# Fitting a helical minibinder to a cadherin domain-containing protein

How does a small helical protein cover a surface that is partly oily and partly polar? That was the problem posed by our target, a cadherin domain-containing protein, whose site mixed leucines and phenylalanines with acids, amides and exposed backbone. Burying hydrocarbon is generally favorable, but a polar group stripped of water needs a new partner.

The target sequence: MKLNDFLKTELLGNKFLAVKGYSEVLDRETQKLSAYRLNVSIQDESSDFFMEMIQVKVNNVAPSLSVQDLKNNKTTPVLLQDLNVGQFNGNLWFSCADVLPANK

The starting minibinder: SARLEARLMLQVLRQLKRESQEEAEKVRKREPARSRQLEEIVKVLEEAIRDIERKGVISERAKRLIEEINRMFSKVL

Modelled complex:
């Protein structure tokens, strides 16, 4: 039995709203772009976490919704491809492979 | 949000406690050492749950308890 086996992204629902634009994640050794971070609001009313916020690490340096598509002063409906959740000694993390438009 | 993380962790810890209690009882006769290990883990799970419930966040103490739980499970396998 492992604690991460009980962490299910289904608990968040499948409706997400990007609240701000991306922030960059740089590789510590090379100082090159390695990922983005994105703040998203949970918008699925059936989730116990409706209206709560998560920060998702986007493991993609060229996400389908570009940096220009996600502006800091807008909210944008998004799909989070391969959304995952885990923990390391009580520190939760969220990640995804890509950020796509959520049917407008 | 720290509130979301605490609530999500509580749901997970409560489910893990329930399943650990059930497994401990299931194997009590055939694998008594494994059953005792699971009962010890349940006690630490209860402490972590109480701490998070009381504080509304995953405190540093709760993080240390979760670290211990992960280590204890690795020994049970």
């Amino acid at each position: 039995m492992k604690l991460n086996d009980f962490l299910k992204t289904e608990l968040l629902g499948n409706k997400f709203l990007a609240v701000k634009g991306y922030s960059e994640v740089l590789d510590r050794e090379t100082q090159k772009l390695s990922a983005y971070r994105l703040n998203v609001s949970i918008q699925d009313e059936s989730s116990d976490f409706f209206m709560e916020m998560i920060q998702v690490k986007v493991n993609n340096v060229a996400p389908s919704l570009s940096v220009q598509d996600l502006k800091n002063n807008k909210t944008t409906p998004v799909l989070l491809q391969d959304l995952n959740v885990g923990q390391f000694n009580g520190n939760l993390w969220f990640s995804c492979a890509d950020v796509l438009p959520a049917n407008k | 949000s720290a509130r979301l993380e605490a609530r999500l962790m509580l749901q997970v810890l409560r489910q893990l406690k329930r399943e650990s209690q059930e497994e401990a009882e299931k194997v009590r006769k055939r694998e008594p050492a494994r059953s005792r290990q699971l009962e010890e883990i349940v006690k630490v799970l209860e402490e972590a749950i109480r701490d998070i419930e009381r504080k509304g966040v995953i405190s540093e103490r709760a993080k240390r308890l979760i670290e211990e739980i992960n280590r204890m499970f690795s020994k049970v396998l």

Every structure and outcome here came from computation, and none from measurement.

In the starting model, the binder's first helix lay across the target's hydrophobic residues, while its third helix met the target loop around N89 and G90. Each step mutated the best design so far, the parent, and was judged against it.

## 1. L8K

Modeling suggested that, upon L8K, the binder lost much of its affinity for the target. In the parent, L8 on the first helix nestled against target L7, L11 and F49. With lysine there, no reliable bound arrangement emerged, probably because a charge was costly to bury among those nonpolar groups. The leucine stayed.

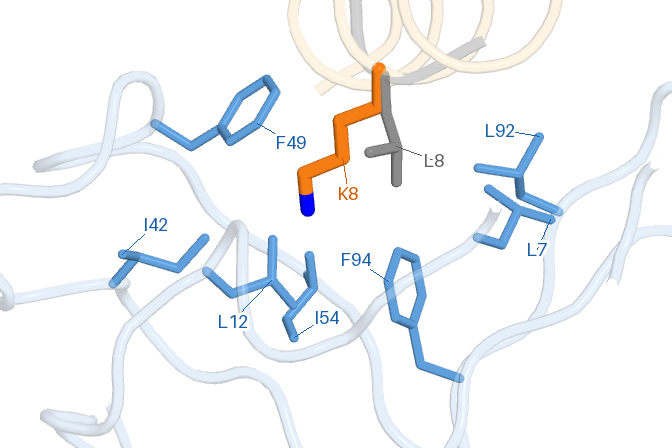
L8K laid onto the parent's pose, with the old side chain in gray, the new one in orange, and target residues including L7, F49 and L92 in blue. Here and below, any dashes link polar atoms that lie close in one sampled model; the description keeps to bonds found in a majority of the models.

## 2. Q15W

Q15W made predicted binding far weaker. Farther along the first helix, the glutamine had rested against target F6, and the tryptophan did the same. Pairing aromatic rings can pay, though this one may have been too bulky; the contacts alone did not explain the loss. The parent was kept.

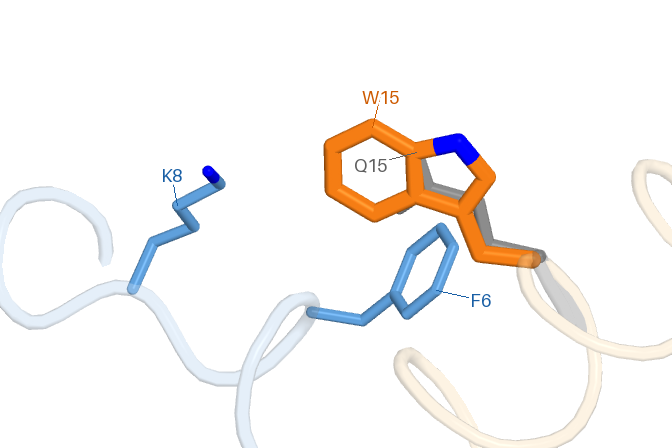
Q15W beside target F6 and K8.

## 3. L4M

In terms of predicted binding, L4M made the binder superior to its parent. Near the start of the first helix, both side chains touched target F49, E52 and I54. Unbranched, flexible methionine may have fitted that surface more closely. Binder S1 lost its hydrogen bond to target E52, and binder I66 its contact with target N89, yet L4M was carried forward.

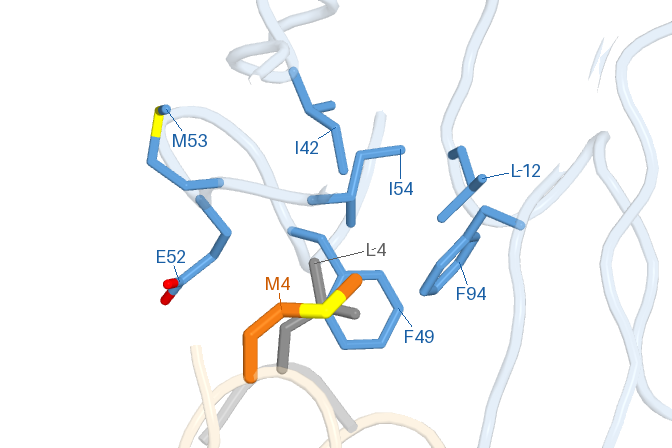
L4M among target residues including F49, E52 and I54.

## 4. E5L

Upon E5L, the modeled binder lost affinity. The first-helix glutamate had leaned on target L92, and leucine reached target F94 as well. Binder L13 and E23 also picked up target L3 and M1, respectively. These added contacts did not account for the decline, a reminder that more touching need not mean a better fit. E5 was retained.

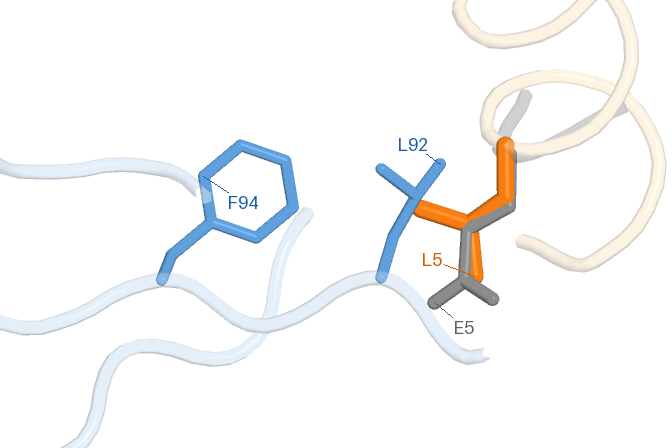
E5L next to target L92 and F94.

## 5. L13F

L13F weakened the computed binding. Midway along the first helix, leucine had only grazed target L3, whereas phenylalanine pressed against it. However, binder V12 and L16 lost their own contacts with that residue, and binder M9 parted from target G90. The ring seemed to win its place at its neighbors' expense, and it was not kept.

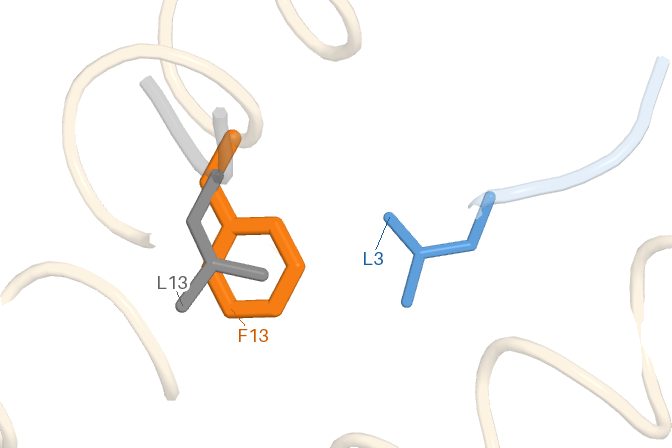
L13F beside target L3.

## 6. M4N/K63V

As a partner for the target, M4N/K63V was predicted to be far inferior to the parent. Binder M4 had covered target F49, E52 and I54, while K63, on the third helix, had lain against target G90 and N91 and hydrogen-bonded to the latter. The double mutant could not be placed with confidence and was dropped. Either mutation, or both, could have been responsible.

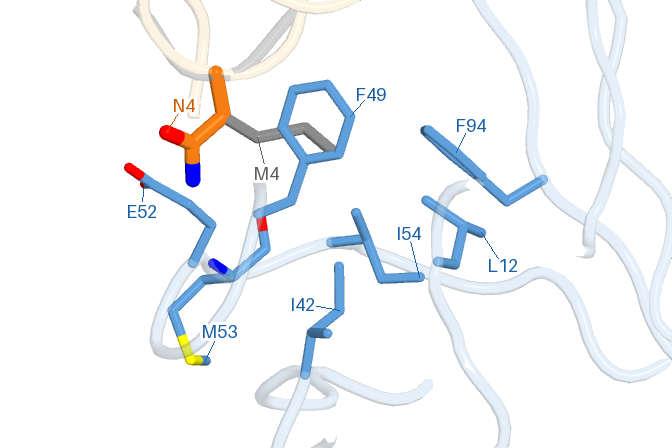
M4N laid onto the parent's pose, near target F49, E52 and I54.

## 7. M4Q

Modeling indicated that, with M4Q alone, the binder suffered a large loss of affinity. Methionine's contacts with target F49, E52 and I54 gave way to an uncertain pose. Glutamine has a similar reach but ends in a polar amide. Since both leucine and methionine had been accommodated, the position apparently needed a nonpolar side chain. M4 remained.

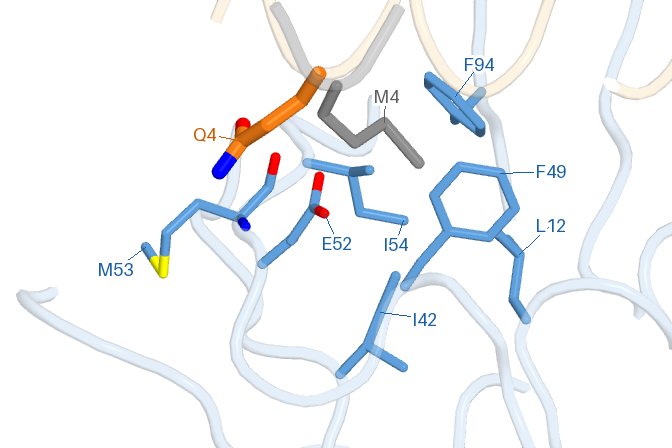
M4Q with target residues including F49, I54 and F94.

## 8. L16S/K63L

L16S/K63L made the expected binding weaker. On the first helix, L16 had touched target M1, L3 and F6; serine kept F6 and hydrogen-bonded to the backbone of M1. At binder position 63, leucine kept target G90 but lost N91, hydrogen bond included. New contacts from binder Q11, L13 and E23 evidently did not compensate. The two mutations' effects could not be separated, and neither was kept.

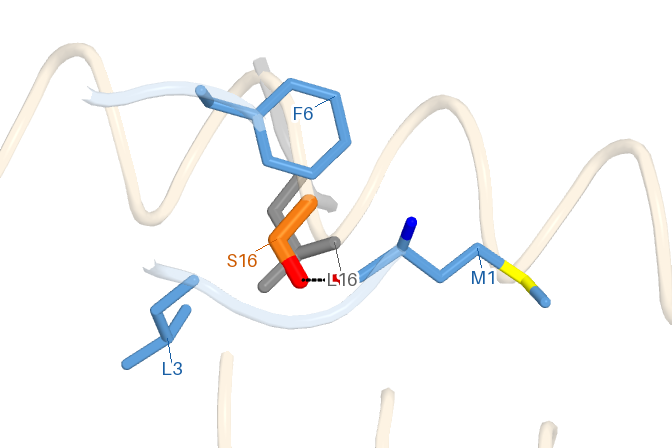
L16S beside target M1, L3 and F6.

## 9. L8Q

For binding the target, L8Q was predicted to leave the binder far behind its parent. Here binder L8 had been surrounded by target L7, L11, F49, L92 and F94, and glutamine yielded no trustworthy complex. Together with the lysine result, this suggested that even uncharged polarity suited the pocket poorly. The parent stood.

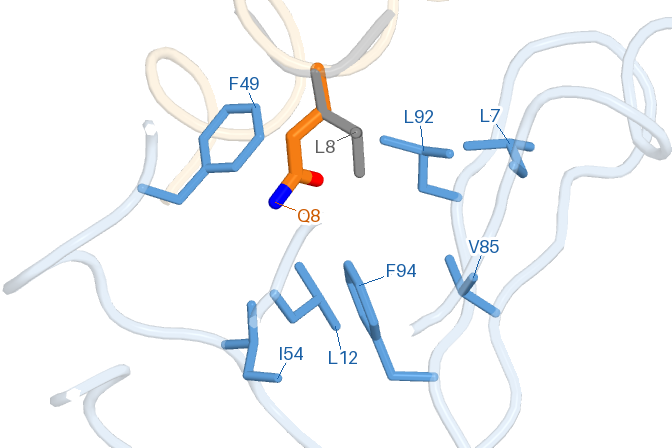
L8Q laid onto the parent's pose, among target L7, F49, L92 and F94.

## 10. Q11I

The calculations suggested that, upon Q11I, the binder roughly retained its affinity. This first-helix glutamine had skimmed target L11, D48 and F49, and isoleucine settled against F49. The position probably lay too near the rim for that extra burial to matter, and the mutation was not adopted.

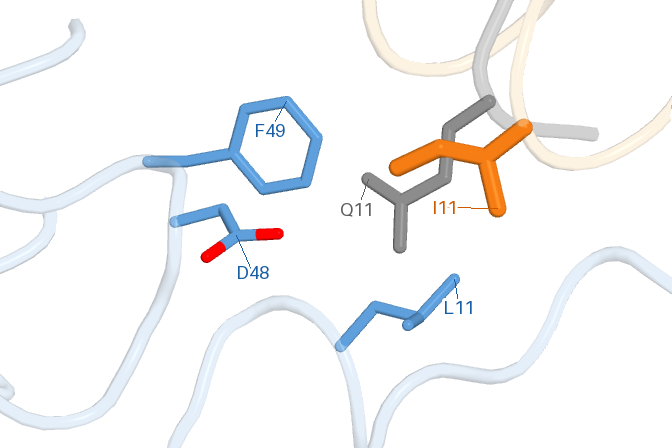
Q11I near target L11, D48 and F49.

## 11. V12A

V12A made predicted binding stronger. In the middle of the first helix, valine had contacted target L3, F6 and L7. Alanine kept F6 and L7, while binder L13 took up target L3 and binder E23 reached target M1. A smaller side chain may have let the helix seat more comfortably, and alanine also favors helices more than valine does. V12A joined L4M in the new parent.

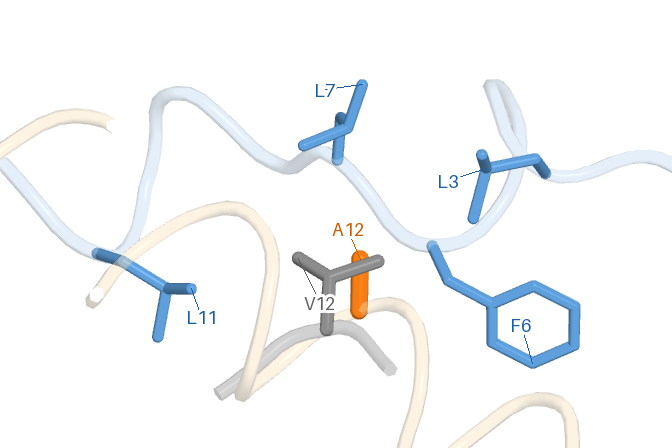
V12A facing target L3, F6, L7 and L11.

## 12. K63I

In modeled binding, K63I made the binder inferior to its parent. Lysine had lain along target G90 and N91, with a hydrogen bond to N91; isoleucine touched target N89 instead. A short, branched hydrocarbon cannot supply that bond, which plausibly explained the loss and agreed with both earlier double mutants lacking this lysine. K63 stayed.

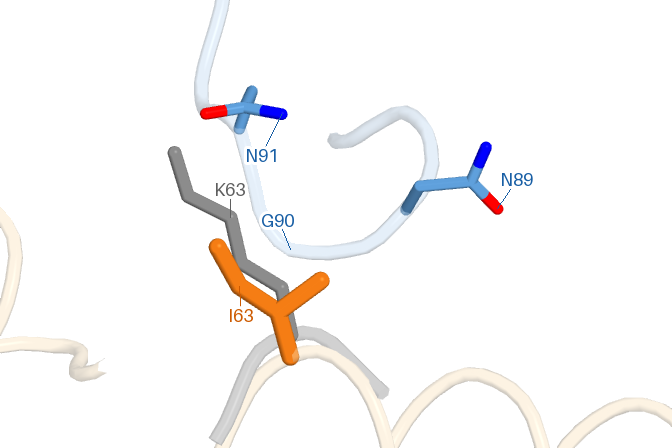
K63I beside target N89, G90 and N91.

## 13. E67T/F73I

Modeling suggested that, with E67T/F73I, affinity stayed about where it was. On the third helix, threonine replaced glutamate's packing against target N89 with a hydrogen bond. Isoleucine scarcely reached target M1, which phenylalanine had contacted, and binder E23 lost M1 too. The mutations may each have mattered little, or may have offset one another. Neither went forward.

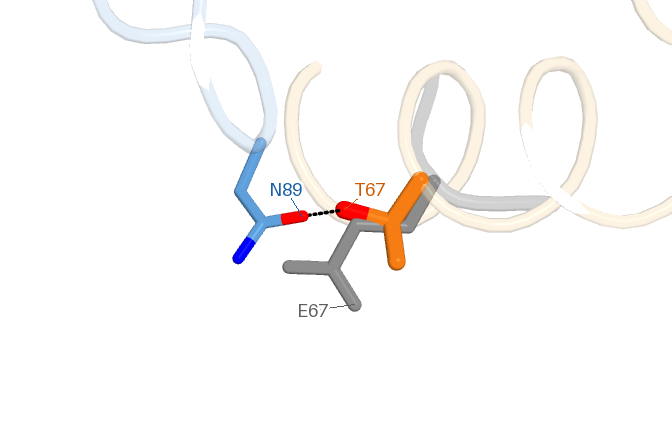
E67T next to target N89.

## 14. L8I

L8I made little difference to computed binding. Leucine had touched target L7, F49, L92 and F94, while isoleucine kept L92 and F94. Binder M4 exchanged target E52 for L12. Binder R7 traded its salt bridge to target E52 and its hydrogen bond to the target's D48 backbone for a salt bridge with D48. The pocket apparently tolerated a different shape that remained hydrophobic, but the parent kept leucine.

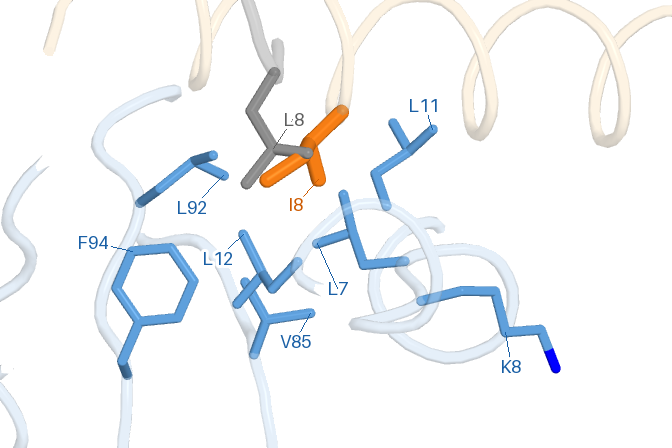
L8I among target residues including L7, L92 and F94.

## 15. Q11R/E67D

In terms of predicted binding, Q11R/E67D left the binder on par with its parent. Where glutamine had brushed target L11 and F49, arginine lay against L11 and formed a salt bridge with target D48. The shorter aspartate at binder position 67 nearly lost target N89. Exposed salt bridges often earn little because water competes, although opposing effects were also possible. The parent was unchanged.

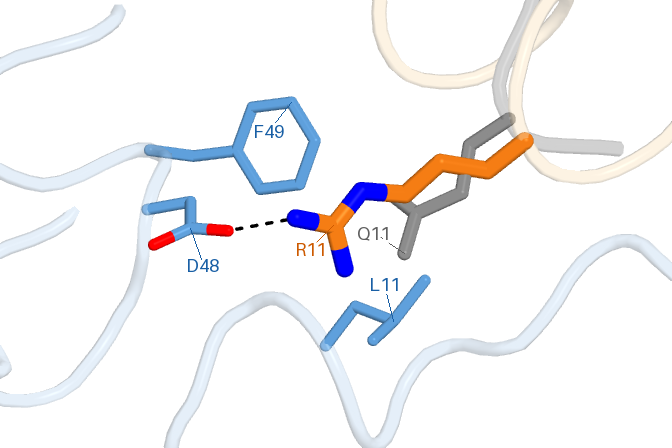
Q11R near target L11, D48 and F49.

## 16. E67P/N70D

Upon E67P/N70D, the binder gained affinity in the model. Proline preserved glutamate's contact with target N89. A turn along the third helix, N70 had hardly reached target L3 and Q87, whereas aspartate hydrogen-bonded to Q87 and to the backbone of L3. Binder I66 also gained target L3, while binder E23 lost target M1. A carboxylate is a strong hydrogen-bond acceptor, which offered a plausible explanation, but this step isolated neither mutation. Both were carried forward.

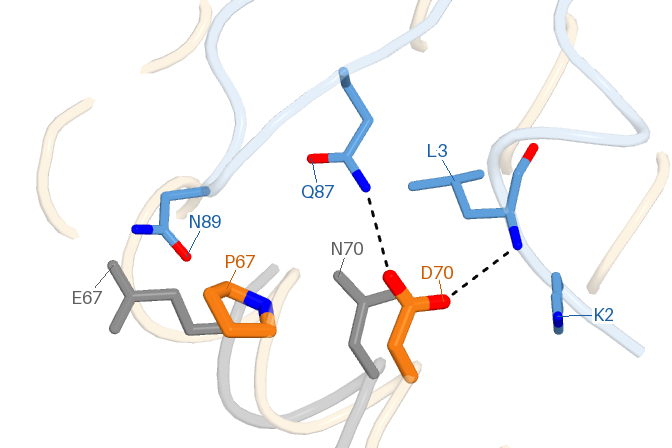
N70D and E67P with target K2, L3, Q87 and N89.

## 17. P67D

P67D left expected binding about the same. Aspartate, like proline, rested on target N89; binder E23 regained target M1, and binder I66 let go of target L3. Proline therefore seemed dispensable, pointing to N70D as the likelier source of the preceding gain. The parent kept P67.

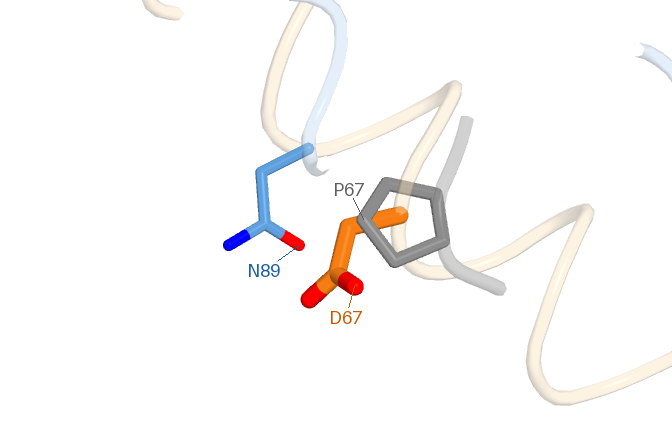
P67D beside target N89.

## The resulting design and its lessons

The best design carried L4M/V12A/E67P/N70D. It was predicted to bind far better than the starting minibinder, with a confidently modeled interface.

Its sequence: SARMEARLMLQALRQLKRESQEEAEKVRKREPARSRQLEEIVKVLEEAIRDIERKGVISERAKRLIPEIDRMFSKVL

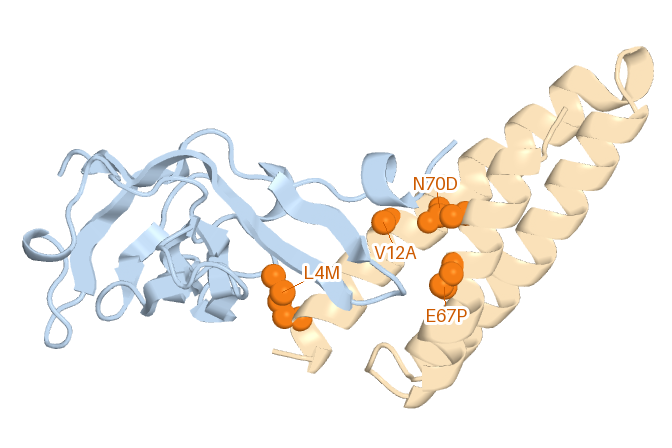
The whole final complex, with the target in pale blue, the binder in pale orange, and side chains that differ from the start as orange spheres.

Above all, the predictions favored nonpolar anchors on the binder's first helix: methionine at position 4 against target F49 and I54, and leucine or isoleucine at position 8 against target L92 and F94. Near target L3 and F6 they favored restraint, with alanine at binder position 12, leucine at 13 and glutamine at 15. Binder R7, M9 and L16 also lined the interface, though none was mutated alone.

On the third helix, they favored hydrogen-bonding partners: lysine at 63 for target N91 and, probably, aspartate at 70 for target Q87 and the L3 backbone. Binder positions 11 and 67 appeared permissive.

The changes to avoid, by these predictions, were polar side chains at binder positions 4 and 8, large aromatics at 13 and 15, and branched hydrocarbons in place of E5 or K63. The modeled target preferred a snug hydrophobic center with well-placed polar partners alongside it.